A binding site that mixes exposed hydrocarbon with charge poses a double problem: the nonpolar side chains must be covered closely, without burying the neighboring acids and bases unpaired. The flagellar protein FliT from Pseudohongiella presented such a surface, largely helical, to a minibinder of 67 residues. All structures and binding effects described here were predicted, and none was measured.

The target sequence, possibly a single domain of the protein, was: MSPPDQPHDQNQERARQVAAWQEIMSHSDQLLQRAKRQDWEKLDYLHESREQLLDQFFREALVEDLIPIVQRDIKIIREQDRTIVAMVKENRDQLGAESKRLQLMKNRVKEYLSADK

The starting binder was: MSLLRILRRQRRDLQEGKLPSPSNIRVLISILEELMEDEDWDEEQREEFEEFFELFMEVLEEREDDD

The predicted pose of the binder on its target:
């Protein structure tokens, strides 16, 4: 039994997929950090960039060694995304409450005028 | 919901006749199982997850039948 001759290209493919996945995980961490800083302006751009990286990543056949790493990291991405969504919703609810309060004040004045006929 | 976008894109690819590798299908099933373990899905989304599961299992079964 002899070891297989692994072409240099297979090691380069593995390294390329590892780097691509690490970039995806780096994007996920950056999304979380920006949400914590309430840096909303770049959040959409960074999110779309990660989505494109994910799309490209899953277009190729994954090397076997990477599968358990990706399976583990999917849980991390999901937890980070849930945290980010909660932070975004909390911030938007705060801003929406201020806008809604102004609209409710307008509506109360309008109802008041209607009731004073 | 990045993970759901991956599953939906793969469904489109399958509809176009692009079969993912068995390795990728295993990861896709893991993504689906992770999403299905979460609780905050409405009924329409849960039905979509069941459709994904049936679809991916059919592709895996076809690969097993090649033996």
């Amino acid at each position: 039994m002899s070891p297989p001759d692994q072409p240099h290209d297979q090691n380069q493919e593995r390294a390329r997929q590892v780097a691509a996945w690490q970039e995806i995980m780096s994007h996920s961490d950056q999304l979380l950090q920006r949400a914590k800083r309430q840096d909303w302006e770049k959040l959409d751009y960074l999110h779309e960039s990660r989505e494109q990286l994910l799309d490209q990543f899953f277009r190729e056949a994954l090397v076997e060694d990477l599968i358990p790493i990706v399976q583990r990291d999917i849980k991390i991405i999901r937890e980070q995304d849930r945290t980010i969504v909660a932070m975004v919703k909390e911030n938007r609810d705060q801003l929406g409450a201020e806008s809604k309060r102004l609209q409710l004040m307008k509506n109360r004045v309008k109802e008041y005028l209607s009731a004073d006929k | 919901m990045s993970l759901l976008r991956i599953l939906r894109r793969q469904r489109r690819d399958l509809q176009e006749g692009k079969l993912p590798s068995p390795s990728n299908i295993r990861v896709l099933i893991s993504i689906l199982e992770e999403l299905m373990e979460d609780e905050d899905w409405d009924e329409e989304q849960r039905e979509e997850f069941e459709e994904f599961f049936e679809l991916f299992m059919e592709v895996l079964e076809e690969r097993e039948d090649d033996d």

The first design placed valine, arginine, isoleucine and threonine at the binder's Ile6, Ser21, Val27 and Ile31, respectively, and was predicted to bind far worse than the start. No reliable pose emerged. Ile6, Val27 and Ile31 had all rested against target Phe58, and Ser21 against target Ala61, so reshaping the cover over the aromatic ring may have been costly, although no single substitution could be blamed.

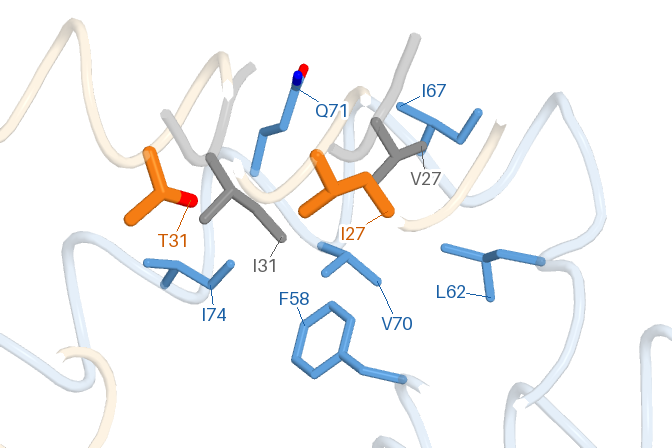
Isoleucine in place of Val27 and threonine in place of Ile31 near target Phe58, Ile67 and Ile74, with old side chains gray, new ones orange and target residues blue. Only one of the repeated predictions is pictured each time, with dashes for its possible hydrogen bonds; the text goes by what most predictions agree on, which may be fewer bonds.

Alanine in place of Ile6, phenylalanine in place of Ser21, tryptophan in place of Glu34 and glutamate in place of Asp38 together ranked far below the start. The binder again could not be placed with confidence. Alanine offered little to target Leu54 and Phe58, and tryptophan could not reproduce the salt bridge from Glu34 to target Arg78; either loss could have contributed.

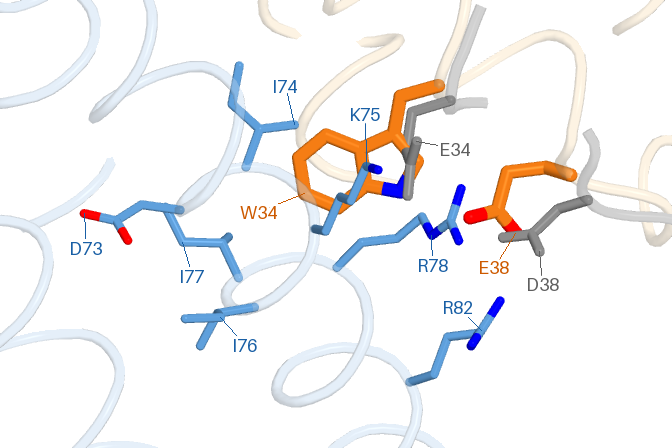
Tryptophan in place of Glu34 and glutamate in place of Asp38, overlaid on the earlier pose near target Lys75, Arg78 and Arg82.

With leucine in place of Ile6 alone, predicted affinity increased. This first-helix side chain kept its contact with target Phe58 but left target Leu54. Meanwhile, the binder's Leu28 replaced its Ile31 against Phe58, and its Leu3 reached target Ile77. Moving the branch point one carbon outward perhaps let the nonpolar residues settle together more comfortably. This became the best design so far.

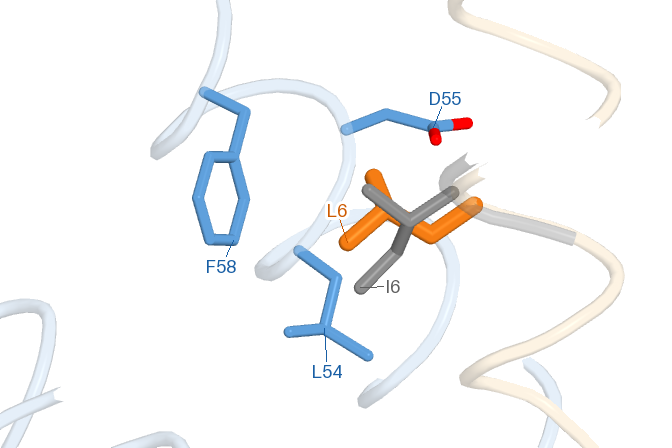
Leucine in place of Ile6 beside target Leu54, Asp55 and Phe58.

A design with phenylalanine in place of both Leu4 and Arg9, lysine in place of Arg5 and histidine in place of Lys18 came out behind in the prediction. Arg5 had formed salt bridges with target Glu48 and Glu51, and Arg9 with target Asp55. Their replacements still touched Glu51 and Asp55 but paired with no acid, while position 4 lost target Ala115. The missing salt bridges plausibly outweighed the relief of repulsion between Lys18 and target Arg59.

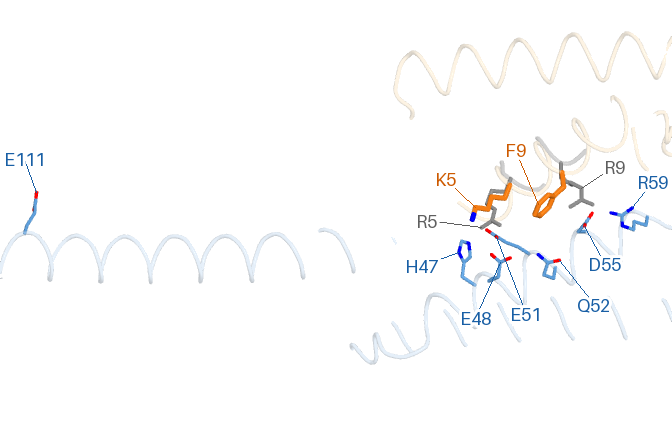
Lysine in place of Arg5 and phenylalanine in place of Arg9 near target Glu48, Glu51 and Asp55.

Lysine in place of Arg26, threonine in place of Ser30, tyrosine in place of Phe53 and alanine in place of Val59 were jointly favored by the calculation. On the second helix, Thr30 preserved the hydrogen bond to target Gln71 while adding a methyl group. Lys26 gave up a salt bridge to target Glu64 and only grazed the surface, and the third-helix positions 53 and 59 made no lasting contact. These contacts did not explain the gain, but all four substitutions were carried forward.

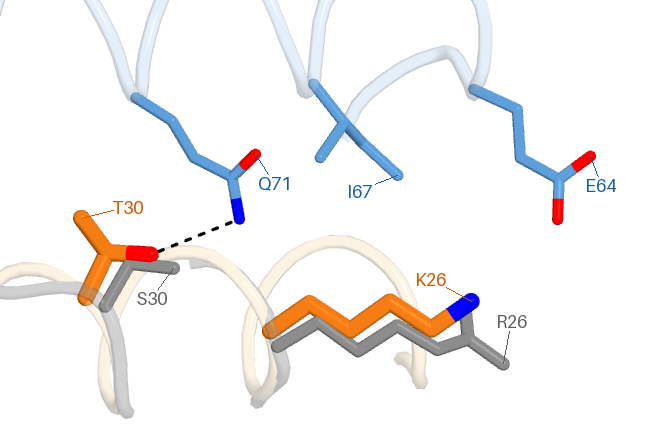
Threonine in place of Ser30 and lysine in place of Arg26 near target Glu64, Ile67 and Gln71.

Serine in place of Met1 left the ranking essentially unchanged. The methionine had no stable partner, and serine merely brushed target His47, Glu51 and Arg78. Some nearby contacts lapsed, including the salt bridge from Arg5 to target Glu48, without evident cost. Met1 was retained.

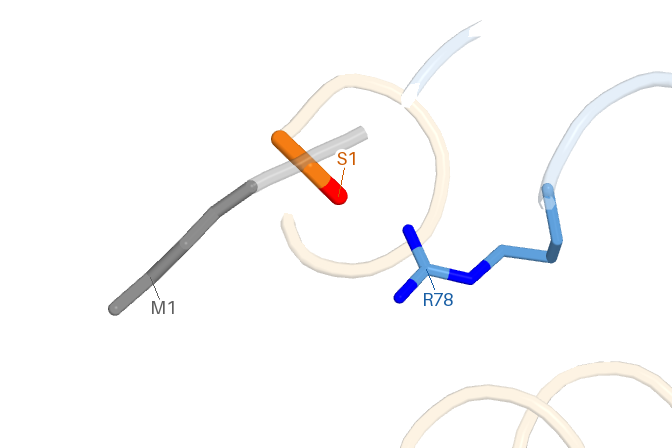
Serine in place of Met1, shown with target Arg78.

Glutamate in place of Asp13, valine in place of Asn24, phenylalanine in place of Leu35 and proline in place of Glu39 ranked about level with the best design so far. Val24 still lay against target Phe58 but lacked the hydrogen bonds that asparagine had made to the backbone of target Phe58, Glu60 and Leu62. Glu13 gained a salt bridge to target Arg59, and Phe35 stayed on target Arg78. Gains and losses may have canceled, and the set was not adopted.

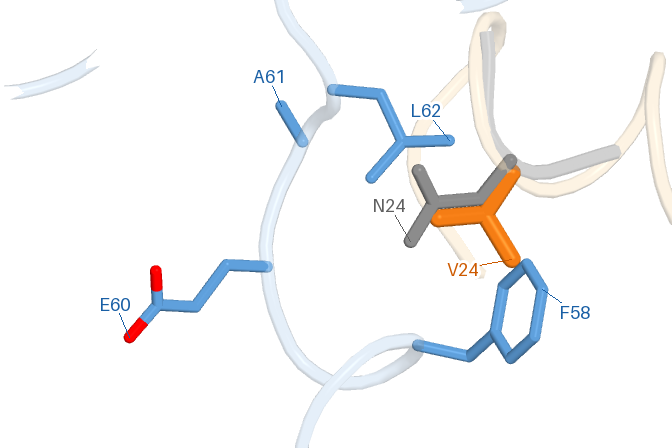
Valine in place of Asn24 beside target Phe58, Glu60, Ala61 and Leu62.

Tryptophan in place of Val27 sharply decreased predicted affinity. Valine had sat against target Phe58 and Val70; the indole spread across target Phe58, Leu62, Ile67, Gln71 and Ile74. The pose shifted, however, and the binder's Ser2 lost its hydrogen bonds to target Arg50 and Asp81. The ring was probably too large for this place on the second helix, gaining its contacts by displacing the binder.

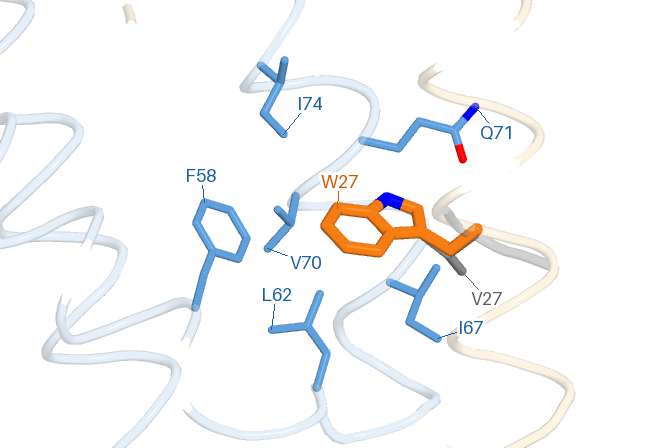
Tryptophan in place of Val27 among target Phe58, Leu62, Val70 and Ile74, with the old binder overlaid on the new pose.

The combination of tryptophan in place of Leu3, glutamine in place of Lys26, proline in place of Ile31 and isoleucine in place of Glu34 was strongly disfavored by the calculation. Trp3 reached target Phe58 and Ile74, but the binder's Ser2 and Arg5 lost polar contacts. Pro31 still touched target Ile74, yet proline lacks a backbone amide hydrogen and may have strained the helix. Ile34 also put an uncharged side chain against target Arg78.

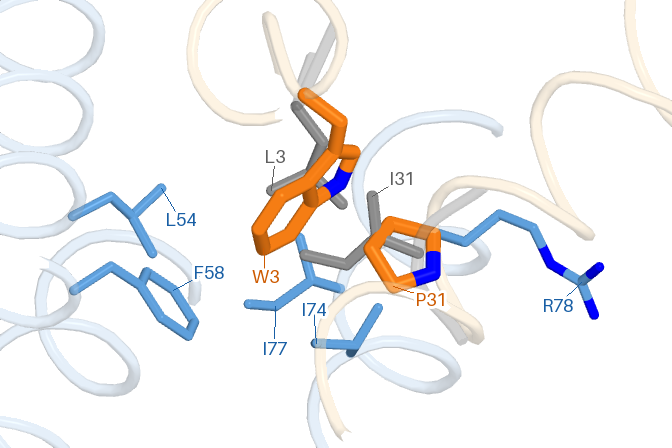
Tryptophan in place of Leu3 and proline in place of Ile31 near target Leu54, Phe58 and Ile74.

Lysine in place of Glu37 made no appreciable difference to predicted binding. Neither side chain engaged the target steadily, which probably explained why a charge reversal was tolerated, although Ser2 and Leu3 shed some contacts. Glu37 remained.

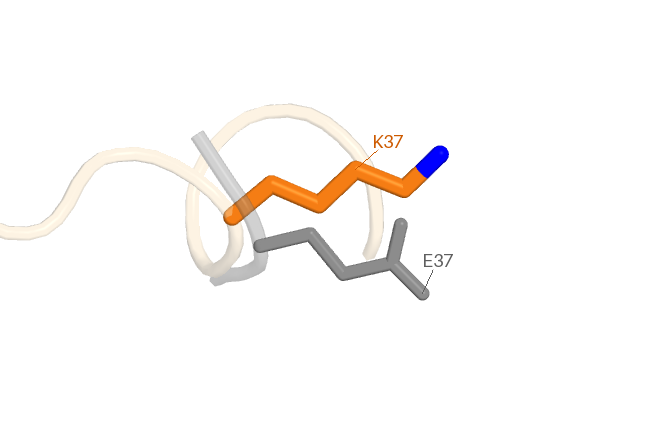
Lysine in place of Glu37, with no target residue close enough to be drawn.

Methionine in place of Arg11, proline in place of Ser21, lysine in place of Pro22 and alanine in place of Asp65 came out ahead in the prediction. Only position 21 touched the target, at Ala61 both before and after, while the binder's Leu6 regained target Leu54. Proline may have stiffened the loop leading into the second helix, but its effect was not isolated. All four substitutions entered the best design so far.

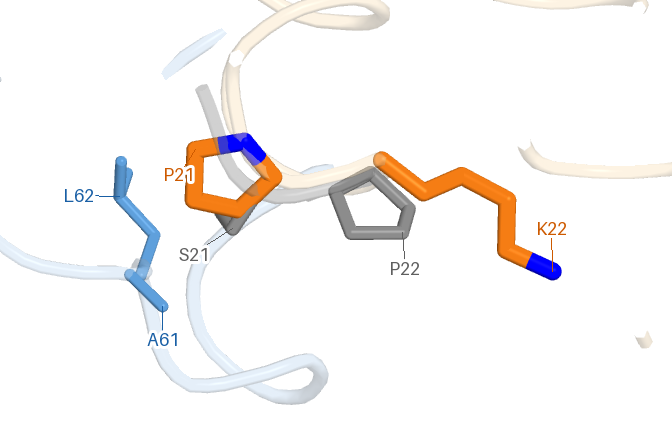
Proline in place of Ser21 and lysine in place of Pro22 near target Ala61 and Leu62.

A design carrying methionine in place of Arg5, aspartate in place of Ser23, arginine in place of Lys26 and valine in place of Thr30 ranked far lower. Met5 lost the salt bridge to target Glu48, Asp23 the hydrogen bond to the backbone of target Leu62, and positions 26 and 30 their hydrogen bonds to target Gln71. Valine resembles threonine in shape but lacks its hydroxyl. Much of the packing survived, suggesting that the polar interactions mattered collectively.

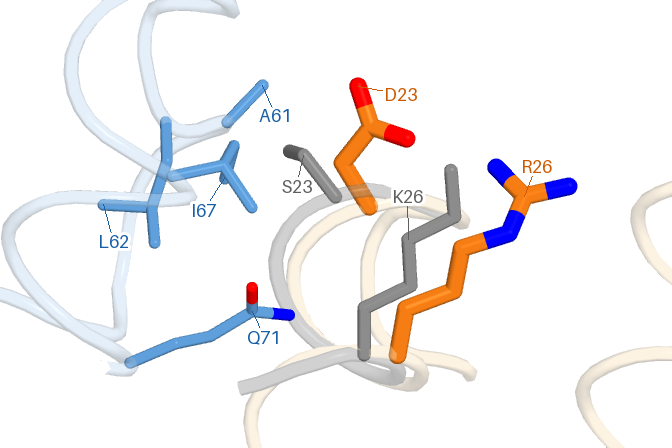
Aspartate in place of Ser23 and arginine in place of Lys26 near target Leu62, Ile67 and Gln71.

With glutamate in place of Leu3, leucine in place of Arg5, arginine in place of Leu6 and asparagine in place of Asp38, predicted affinity fell steeply. No dependable pose was found. Charges now occupied positions that had covered target Leu54 and Phe58, while neutral residues replaced the partners of target Glu48, Arg78 and Arg82. This inversion of polarity was a likely cause.

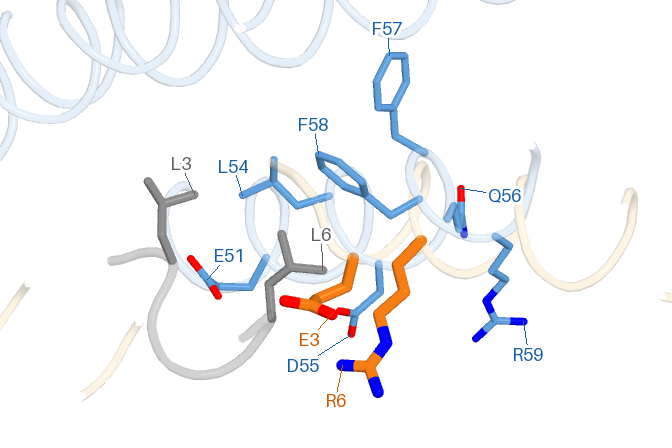
Arginine in place of Leu6 and glutamate in place of Leu3, overlaid on the earlier pose near target Glu51, Leu54 and Phe58.

Glutamine in place of Arg5, leucine in place of Arg9, alanine in place of Ser23 and asparagine in place of Glu34 gave a design predicted to bind worse. The salt bridges to target Glu48 and Asp55 disappeared, and Ala23 kept its packing without the hydrogen bond to target Leu62. Asn34 formed a backbone hydrogen bond with target Arg78, and Val27 gained nonpolar contacts, but these apparently did not compensate.

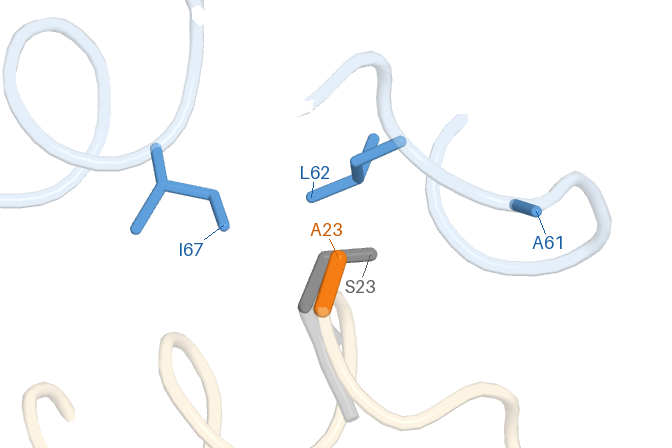
Alanine in place of Ser23 beside target Ala61, Leu62 and Ile67.

When glutamine in place of Arg5 was combined with proline in place of Leu6, serine in place of Lys26 and methionine in place of Glu34, the design fell far behind in the prediction. Gln5 left the target's acids for its Tyr112, Ser26 lost target Ile67 and Gln71, and Met34 exchanged target Arg78 for Ile74. Pro6 still touched target Leu54 and Phe58 but may have distorted the first helix; the binder's Asn24 and Leu28 both lost Phe58.

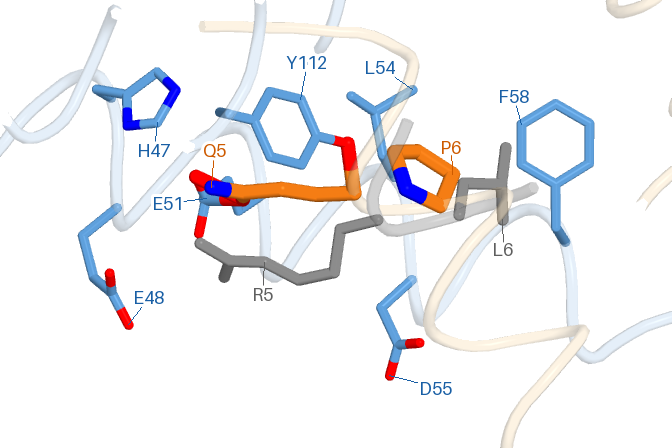
Glutamine in place of Arg5 and proline in place of Leu6 near target Glu48, Leu54, Phe58 and Tyr112.

Alanine in place of Leu7 ranked lower. Neither residue made steady contact with the target, yet Arg9 no longer packed against target Asp55, nor Leu28 against target Phe58. Leu7 may therefore have acted within the binder, supporting the side chains that formed the interface.

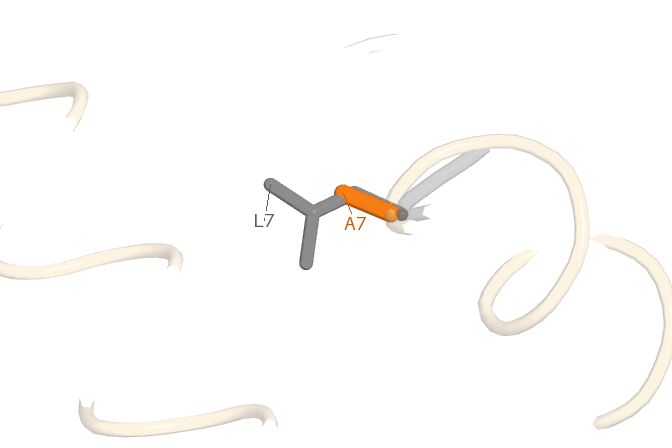
Alanine in place of Leu7, with no target residue near enough to appear.

Tryptophan in place of Leu3, this time alone, was disfavored by the calculation. It kept target Leu54, traded target Arg78 for Ile77 and formed a hydrogen bond to target Asp81. However, Leu6 lost target Leu54, and Arg9 approached the like-charged target Arg59. The bulkier ring presumably unsettled the adjoining helix by more than its new bond repaid.

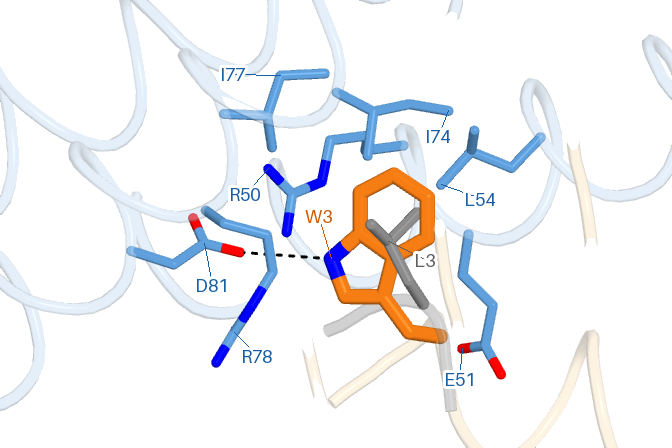
Tryptophan in place of Leu3 near target Leu54, Ile77, Arg78 and Asp81.

The best design overall thus contained Leu6, Met11, Pro21, Lys22, Lys26, Thr30, Tyr53, Ala59 and Ala65. It was predicted to bind far better than the start, with a confidently modelled interface.

Its sequence was: MSLLRLLRRQMRDLQEGKLPPKSNIKVLITILEELMEDEDWDEEQREEFEEFYELFMEALEEREADD

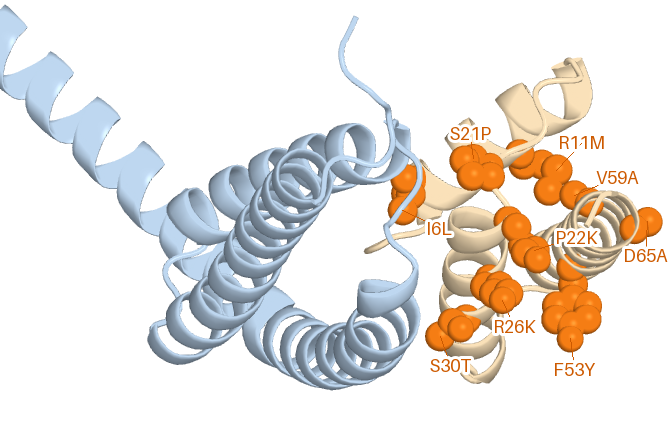
The final complex, with the target pale blue, the binder pale orange and side chains differing from the start as orange spheres.

The predictions favored a binder that covered target Leu54, Phe58, Val70 and Ile74 with moderately sized aliphatic side chains: leucine at 3, 6 and 28, valine at 27 and isoleucine at 31, with Leu7 as probable support. Around this center, they favored Arg5 and Arg9 facing target Glu48, Glu51 and Asp55, and Glu34 and Asp38 facing target Lys75, Arg78 and Arg82. Small hydroxyl-bearing residues at 2, 23 and 30 supplied hydrogen bonds, and the best design also had Pro21 against target Ala61 and Lys26 along target Ile67. Most of these polar preferences rested on combined substitutions, and Asn24 was replaceable in one combination despite its hydrogen bonds.

The clearest changes to avoid, each tested alone, were tryptophan at 3 or 27 and alanine at 7. Designs with proline at helical positions 6 or 31, charges at 3 and 6, or no arginine at 5 were also disfavored, though always alongside other changes. In the predictions, a side chain that fitted without disturbing its neighbors served better than one that merely touched more of the target.